# Tuning a nanobody against a winged helix protein

The target is a bacterial winged helix DNA-binding domain-containing protein, and the binder is a nanobody (VHH).

Target sequence: MEIDKIIHEPARLRIMMILAGLEQADFKFLVTTLSLTRGNLSRHMEKLESAGYLKVKKSFKGKVPNTSYQLTQEGSKALAQYWENLDAVRRSGEPLINTDS

Starting design: QVQLVESGGGMVQPGGSLRLSCAASGFTFSDYDMSWVRRAPGKGPEWVSVISYKTGSASYADSVEGRFTISRDNAKNTLYLQMNSLKPEDTALYYCAREDYEGDEQYLYWGQGTQVTVSS

A model of the two together, with the target as the first chain:
Amino acid sequence: MEIDKIIHEPARLRIMMILAGLEQADFKFLVTTLSLTRGNLSRHMEKLESAGYLKVKKSFKGKVPNTSYQLTQEGSKALAQYWENLDAVRRSGEPLINTDS
Amino acid sequence: QVQLVESGGGMVQPGGSLRLSCAASGFTFSDYDMSWVRRAPGKGPEWVSVISYKTGSASYADSVEGRFTISRDNAKNTLYLQMNSLKPEDTALYYCAREDYEGDEQYLYWGQGTQVTVSS
Repeated sequence: MEIDKIIHEPARLRIMMILAGLEQADFKFLVTTLSLTRGNLSRHMEKLESAGYLKVKKSFKGKVPNTSYQLTQEGSKALAQYWENLDAVRRSGEPLINTDS
Repeated sequence: QVQLVESGGGMVQPGGSLRLSCAASGFTFSDYDMSWVRRAPGKGPEWVSVISYKTGSASYADSVEGRFTISRDNAKNTLYLQMNSLKPEDTALYYCAREDYEGDEQYLYWGQGTQVTVSS
């Protein structure tokens, strides 16, 4: 049982949960929603991208450039596995009231 | 003084290949994410590909994924785009672009472009 250290970080977990719920989100939305500096957000996105958990989509809104992000299939699977592993850790720490029964 | 000079465009038949180059000067090339952007006749700009300066990972527009490969040579300050299996819809003016930011706002510094024409 191993907790994914890439996901097990407050900002990166929030990023992945947002992307799972919204299908995709742009950089400006994430900066605002997470109250992070641009540099801080970029560093977290780099770690998630290097792990293969998200991909960058570049586009234009009219003539204005836009950067958005989506979870990869690997990222979605990793997030699901993260929750399963975290639940297992939680269960191992719960009182075992009925174990002696 | 920042300069981006694209080359390698030309006319090619469908199914053909071209390799675009972009010579960069006037800035520390290895510190920037770099992109290829294209503008087809009568259309707005379309982001083709981006390559990260830190990791070298690349991302592509869905329309070119599997056919185009972006790469960079930091020692030569040069960005490349290998274009295979070219289609008529790939006909466009192709620009090398450096990503810039002003605060939280993103913008691009563009080269002059190189024309790619795919026709029978």

Every structure and binding outcome here is computed, and none is measured. Residues are numbered sequentially along each chain, not by an antibody scheme.

The starting nanobody cradles target Phe60 with framework residues Val37, Pro45, Trp47 and Trp110, plus Leu108 of the CDR3 loop. CDR2 meets a target helix at Glu46 and a strand at Val56, while CDR3 forms salt bridges with target Lys28 and Lys58. Each design below changes the binder and is compared with its parent, the best design so far, called the reference.

## 1. Tyr101→Arg/Asp104→Phe

Against the target, Tyr101→Arg/Asp104→Phe is predicted to perform worse than the reference. In CDR3, Tyr101 rests against target Arg38, while Asp104 grazes target Val31 and Arg38. The new design cannot be placed reliably. An arginine facing Arg38 may be repelled, but either change could be responsible.

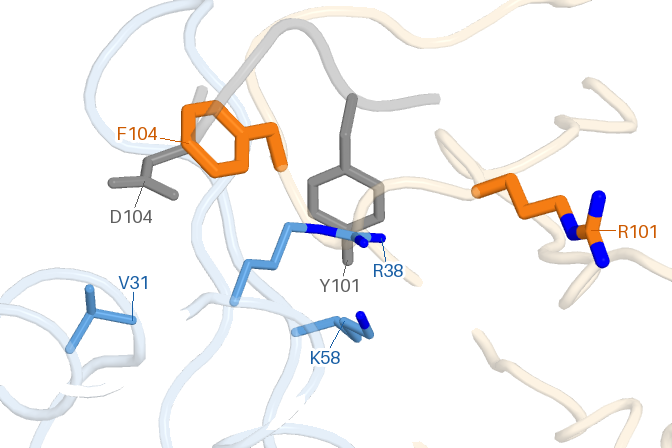
Tyr101→Arg/Asp104→Phe laid onto the reference pose, with old side chains gray, new ones orange, and target Val31, Arg38 and Lys58 blue. These views use one predicted model apiece and draw its polar contacts as dashes; the text follows the consensus of the predictions, so the two can differ.

## 2. Ser57→Met/Gly103→Thr

With Ser57→Met/Gly103→Thr, predicted affinity falls. Ser57 in CDR2 only brushes target Glu49, as Gly103 in CDR3 does target Arg38. Both replacements add bulk, and losing glycine restricts the backbone, but no dependable pose emerges to show whether either matters.

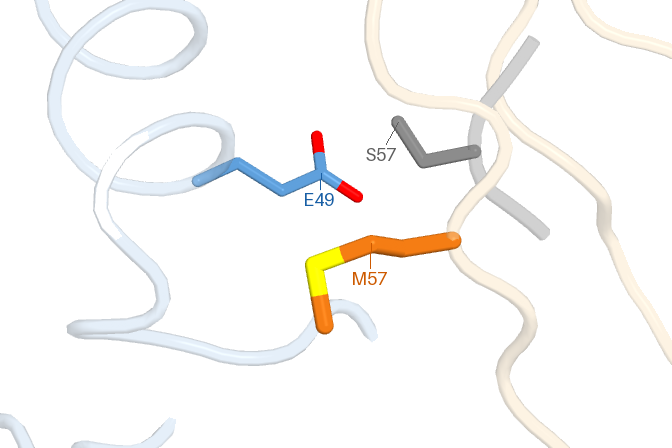
Ser57→Met with target Glu49.

## 3. Val50→Glu/Asp104→Trp

Val50→Glu/Asp104→Trp looks like a step backward in the prediction. Val50 in CDR2 lies against target Lys58, which already pairs with binder Glu99. Burying another acid there may be costly, and tryptophan may crowd CDR3, though the binding pose is too uncertain to tell.

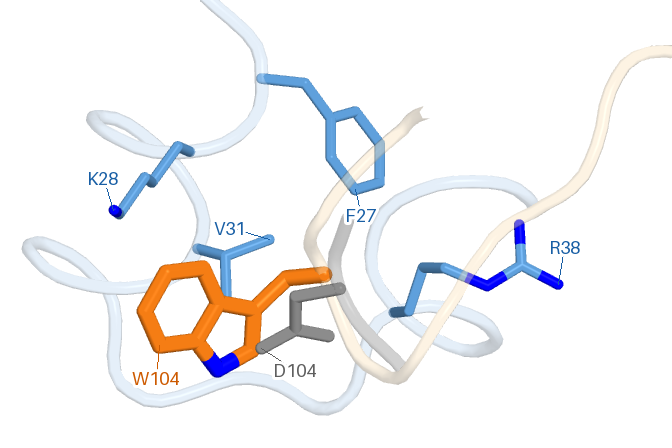
Asp104→Trp with target Phe27, Lys28, Val31 and Arg38.

## 4. Ser57→Ala/Asp104→Ser

For Ser57→Ala/Asp104→Ser, computed affinity is essentially unaltered. Ala57 gives up a faint contact with target Glu49, and Ser104 only skims the target helix around Val31. Binder Thr55 leaves target Glu46, and binder Ser59 loses its hydrogen bond to target Val56. These losses seem tolerable, but the reference stays.

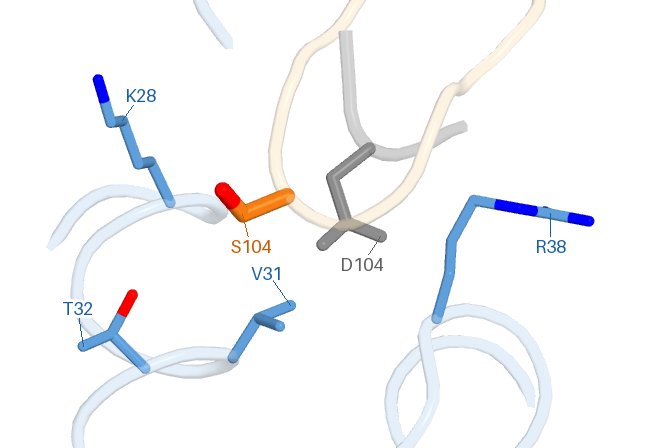
Asp104→Ser with target Lys28, Val31, Thr32 and Arg38.

## 5. Lys54→Tyr/Gln106→Phe

Set against the reference, Lys54→Tyr/Gln106→Phe shows inferior predicted binding. Lys54 in CDR2 forms a salt bridge with target Glu46, while Gln106 in CDR3 touches target Pro65 and hydrogen-bonds to Thr67. The new side chains can reproduce neither the salt bridge nor that bond. With no trustworthy pose, either loss is a plausible cause.

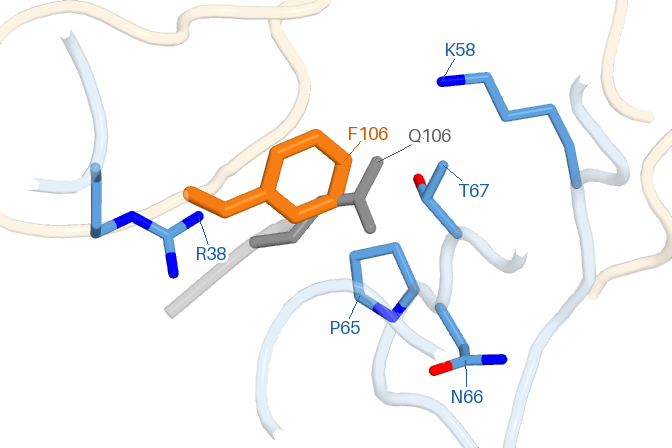
Gln106→Phe with target Pro65, Asn66 and Thr67.

## 6. Thr55→Asn/Asp104→Pro

Thr55→Asn/Asp104→Pro is predicted to perform on par with the reference. Pro104 settles onto target Val31, and binder Glu105 gains packing against target Lys28. In CDR2, Asn55 loses threonine's contact with target Glu46, and Ser59 its bond to target Val56. Gains and losses may cancel, and neither change is kept.

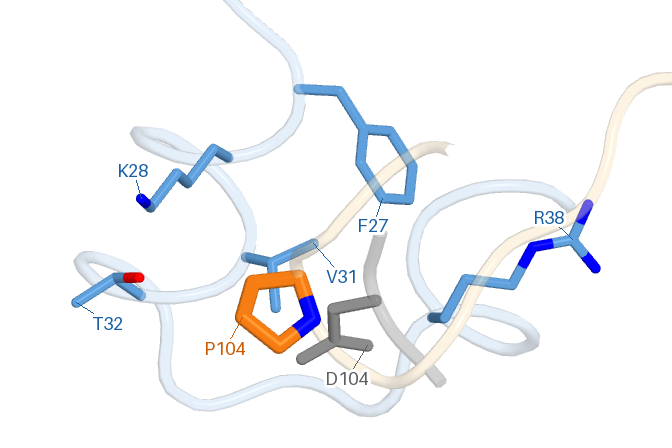
Asp104→Pro with target Phe27, Lys28, Val31, Thr32 and Arg38.

## 7. Asp104→Pro/Leu108→Met

With Asp104→Pro/Leu108→Met, modelled affinity falls sharply. Binder Leu108 normally fits against target Phe60 and Pro65, but this design finds no convincing pose. Since Pro104 is tolerated in design 6, suspicion falls on flexible methionine replacing branched leucine in the hydrophobic cluster, although that change is never tested alone.

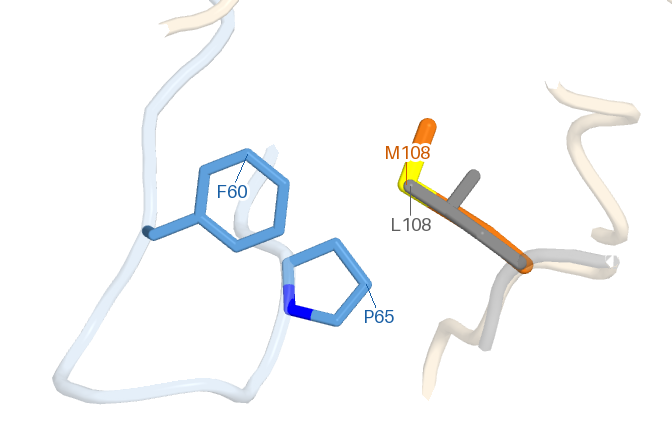
Leu108→Met with target Phe60 and Pro65.

## 8. Thr55→Asn/Tyr101→Asp

Thr55→Asn/Tyr101→Asp looks like a setback for predicted binding. The original residues lean on target Glu46 and Arg38 respectively, and the new contacts are uncertain. Aspartate might seem a natural partner for arginine, yet designs with either charge at binder position 101 lose ground, suggesting that the aromatic ring matters.

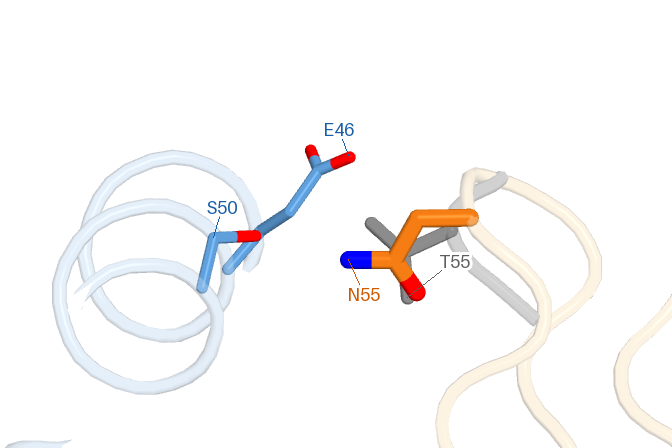
Thr55→Asn laid onto the reference pose, with target Glu46 and Ser50.

## 9. Lys54→Tyr/Ser59→Trp

For Lys54→Tyr/Ser59→Trp, predicted affinity is improved. Tyr54 trades the salt bridge with target Glu46 for packing against target Arg43. Trp59 retains a hydrogen bond to the backbone of target Val56 and spreads over Val56 and Lys58. Binder Trp47 and Ser52 gain hydrogen bonds to the target's Ser59 backbone and Glu46 respectively, although binder Thr55 loses its packing.

Aromatic rings suit the long stems of arginine and lysine, which may explain the gain. Tyr54 also appears in design 5, so its partner change matters. This pair becomes the reference.

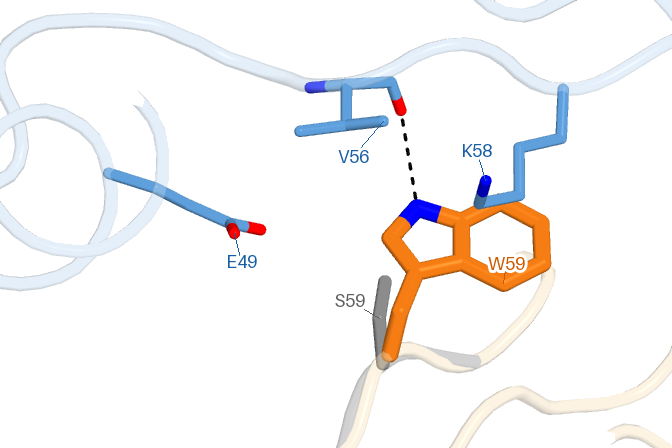
Ser59→Trp with target Glu49, Val56 and Lys58, the old binder laid onto the new pose.

## 10. Ser52→Phe/Gln106→Glu

Compared with the reference, Ser52→Phe/Gln106→Glu has superior computed binding. Phe52 exchanges a hydrogen bond to target Glu46 for packing on Glu46 and Val56, while the backbones of binder Tyr54 and Thr55 now bond to that glutamate. Glu106 lies along target Pro65, Asn66 and Thr67, keeping the bond to Thr67 and adding one to its backbone.

A carboxylate accepts hydrogen bonds through both oxygens, which may suit this strand. The credit cannot be divided, and both changes carry forward.

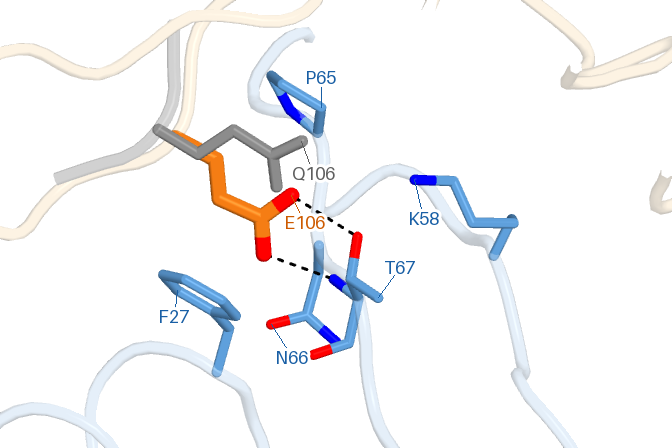
Gln106→Glu with target Phe27, Lys58, Pro65, Asn66 and Thr67.

## 11. Ser57→Asn/Asp104→Thr

Against the target, Ser57→Asn/Asp104→Thr is predicted to perform better than the reference. Binder Ser57 by now hydrogen-bonds to target Glu49, and the longer asparagine reaches target Ser50 as well. Thr104 packs against target Val31 where aspartate lay on Lys28, and binder Gly103 loses a backbone bond to target Arg38.

Threonine's methyl group plausibly suits valine, but Pro104 makes that contact in design 6 without a net gain, so it may not be the whole explanation. Both changes enter the reference.

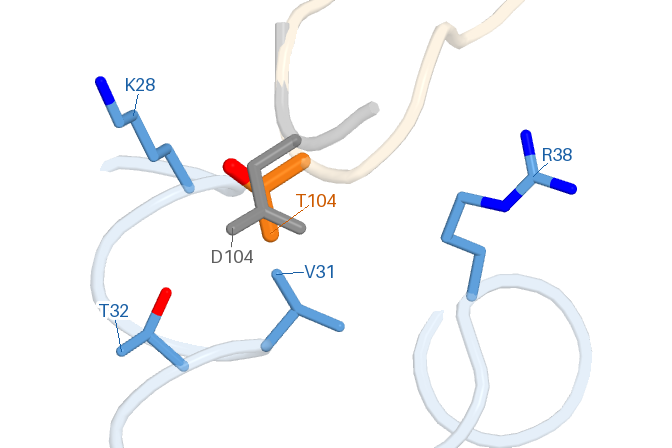
Asp104→Thr with target Lys28, Val31, Thr32 and Arg38.

## 12. Gly103→Ala/Tyr107→Trp

With Gly103→Ala/Tyr107→Trp, expected affinity drops. Ala103 just reaches target Arg38, where glycine has no stable contact, and Trp107 touches target Pro65 as lightly as tyrosine does. Binder Thr104 comes off target Val31, so the added bulk may disturb CDR3 for little return.

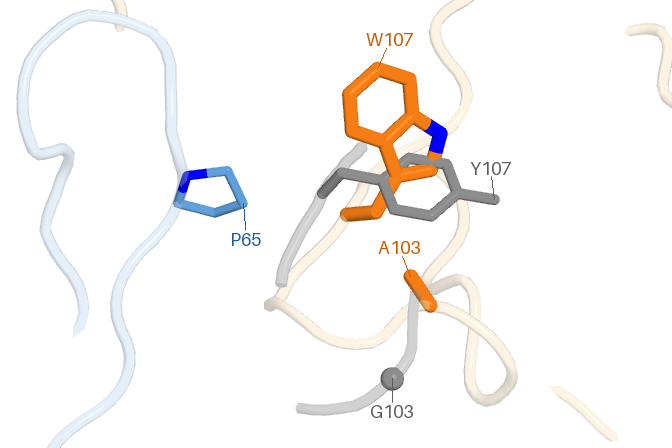
Gly103→Ala/Tyr107→Trp with target Pro65.

## 13. Tyr54→Met/Glu99→Gln

As modelled, Tyr54→Met/Glu99→Gln looks like a step backward. Tyr54 covers target Arg43, Glu46 and Lys47, whereas methionine retains only Arg43. In CDR3, neutral Gln99 forfeits the salt bridge to target Lys58. Binder Trp47 and Tyr53 also lose hydrogen bonds, so several losses probably contribute.

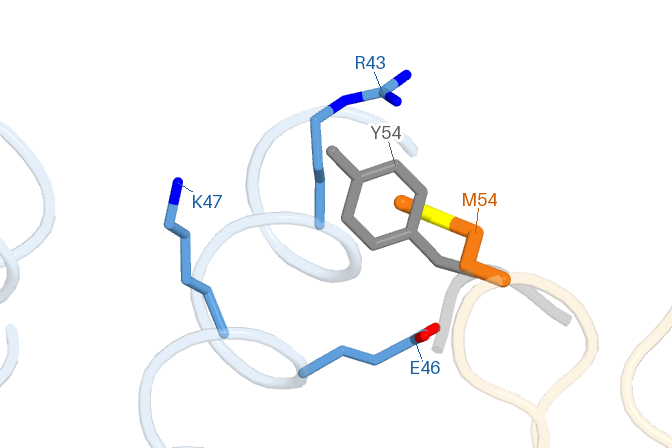
Tyr54→Met with target Arg43, Glu46 and Lys47.

## 14. Glu99→Asn/Glu102→Leu

For Glu99→Asn/Glu102→Leu, predicted affinity is compromised. Asn99 scarcely reaches target Lys58, and binder Trp47 again loses its bond to the target backbone. Binder position 102 has no lasting target contact before or after, making the missing salt bridge the likelier cause.

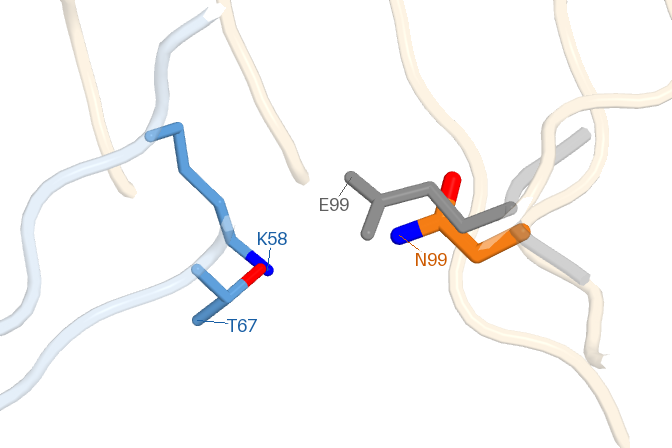
Glu99→Asn with target Lys58 and Thr67.

## 15. Tyr54→Arg/Glu106→His

Set against the reference, Tyr54→Arg/Glu106→His shows far inferior predicted binding. Arg54 replaces broad aromatic packing with a positive charge close to target Arg43. His106 keeps contact with target Pro65 but loses both hydrogen bonds to Thr67. Binder Phe52, Tyr53 and Thr55 shed contacts too. Weakening both loops at once may explain the size of the drop.

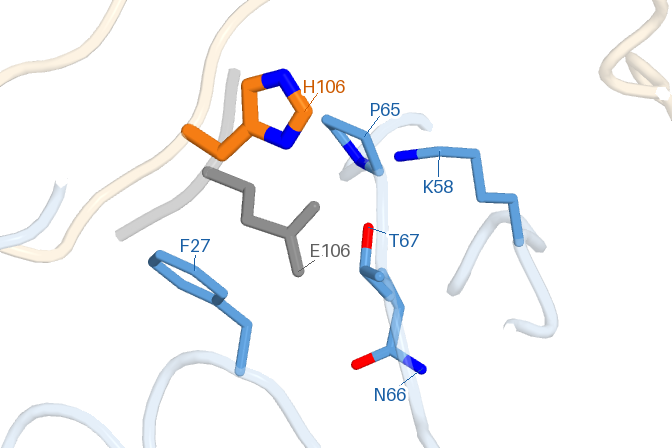
Glu106→His with target Phe27, Lys58, Pro65, Asn66 and Thr67.

## 16. Asp100→Tyr/Gly103→Pro

Asp100→Tyr/Gly103→Pro is expected to perform worse than the reference. Tyr100 loses aspartate's glancing contact with target Arg38, and Pro103 merely grazes target Lys28, Val31 and Thr32. Binder Thr104, Glu105 and Glu106 all lose packing, consistent with a reshaped CDR3, perhaps because proline constrains the backbone.

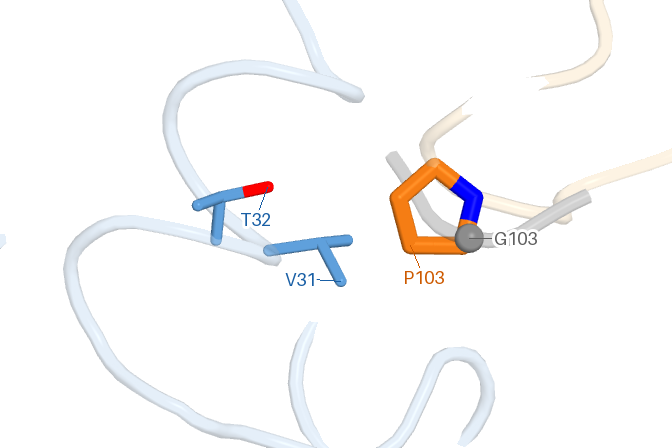
Gly103→Pro with target Val31 and Thr32, the old binder laid onto the new pose.

## 17. Tyr53→Ala/Thr104→Asp

Tyr53→Ala/Thr104→Asp looks like a loss in predicted binding. In CDR2, alanine cannot make tyrosine's hydrogen bond to target Arg43, and Phe52 slips off target Val56. Asp104 leaves target Val31 for packing on Lys28 and a hydrogen bond to Thr32, while binder Gly103 regains its bond to target Arg38. These restored contacts apparently do not compensate.

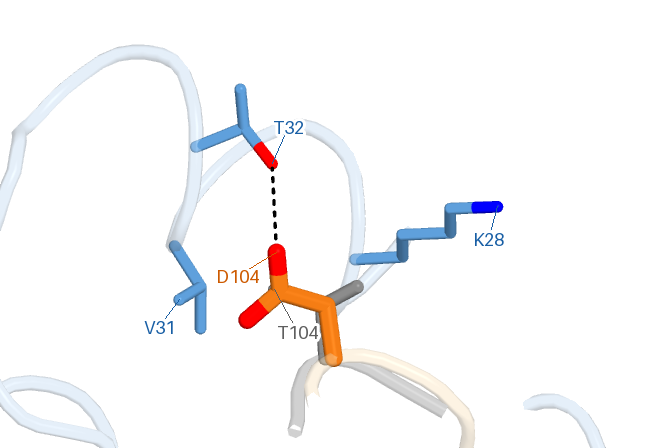
Thr104→Asp with target Lys28, Val31 and Thr32.

## The resulting design

Design 11 is the best overall, with far better predicted binding than the start and a confidently modelled interface. It carries Ser52→Phe/Lys54→Tyr/Ser57→Asn/Ser59→Trp/Asp104→Thr/Gln106→Glu.

Final sequence: QVQLVESGGGMVQPGGSLRLSCAASGFTFSDYDMSWVRRAPGKGPEWVSVIFYYTGNAWYADSVEGRFTISRDNAKNTLYLQMNSLKPEDTALYYCAREDYEGTEEYLYWGQGTQVTVSS

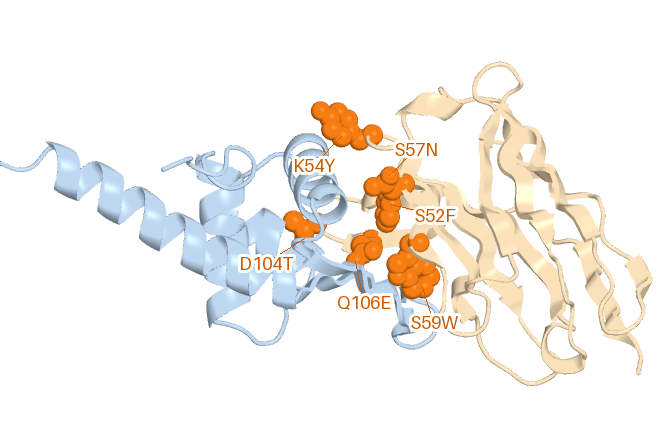
The final complex, with the target pale blue, the binder pale orange, and side chains that differ from the start as orange spheres.

## What this target wants from a binder

Because the changes come in pairs, preferences at single positions are inferences. The predictions favor preserving the hydrophobic cradle of binder Val37, Pro45, Trp47, Leu108 and Trp110 around target Phe60.

In CDR2, they favor aromatic side chains at 52, 54 and 59, covering the target helix from Arg43 to Lys47 and the strand at Val56 and Lys58. Binder Tyr53, Thr55 and Asn57 add hydrogen bonds to the helix.

In CDR3, they favor an acid at 99 for target Lys58 and a glutamate at 106 for target Thr67, alongside the unchanged bridge from Glu105 to target Lys28. The loop also appears best served by an aromatic residue at 101, glycine at 103 and a compact side chain such as threonine at 104.

The predictions discourage arginine at binder position 54, charges at 50 or 101, neutral amides at 99, methionine at 108 and rings at 106. Large aromatics at 104 and replacements for Gly103 are also best avoided, since every design carrying one has weaker predicted binding.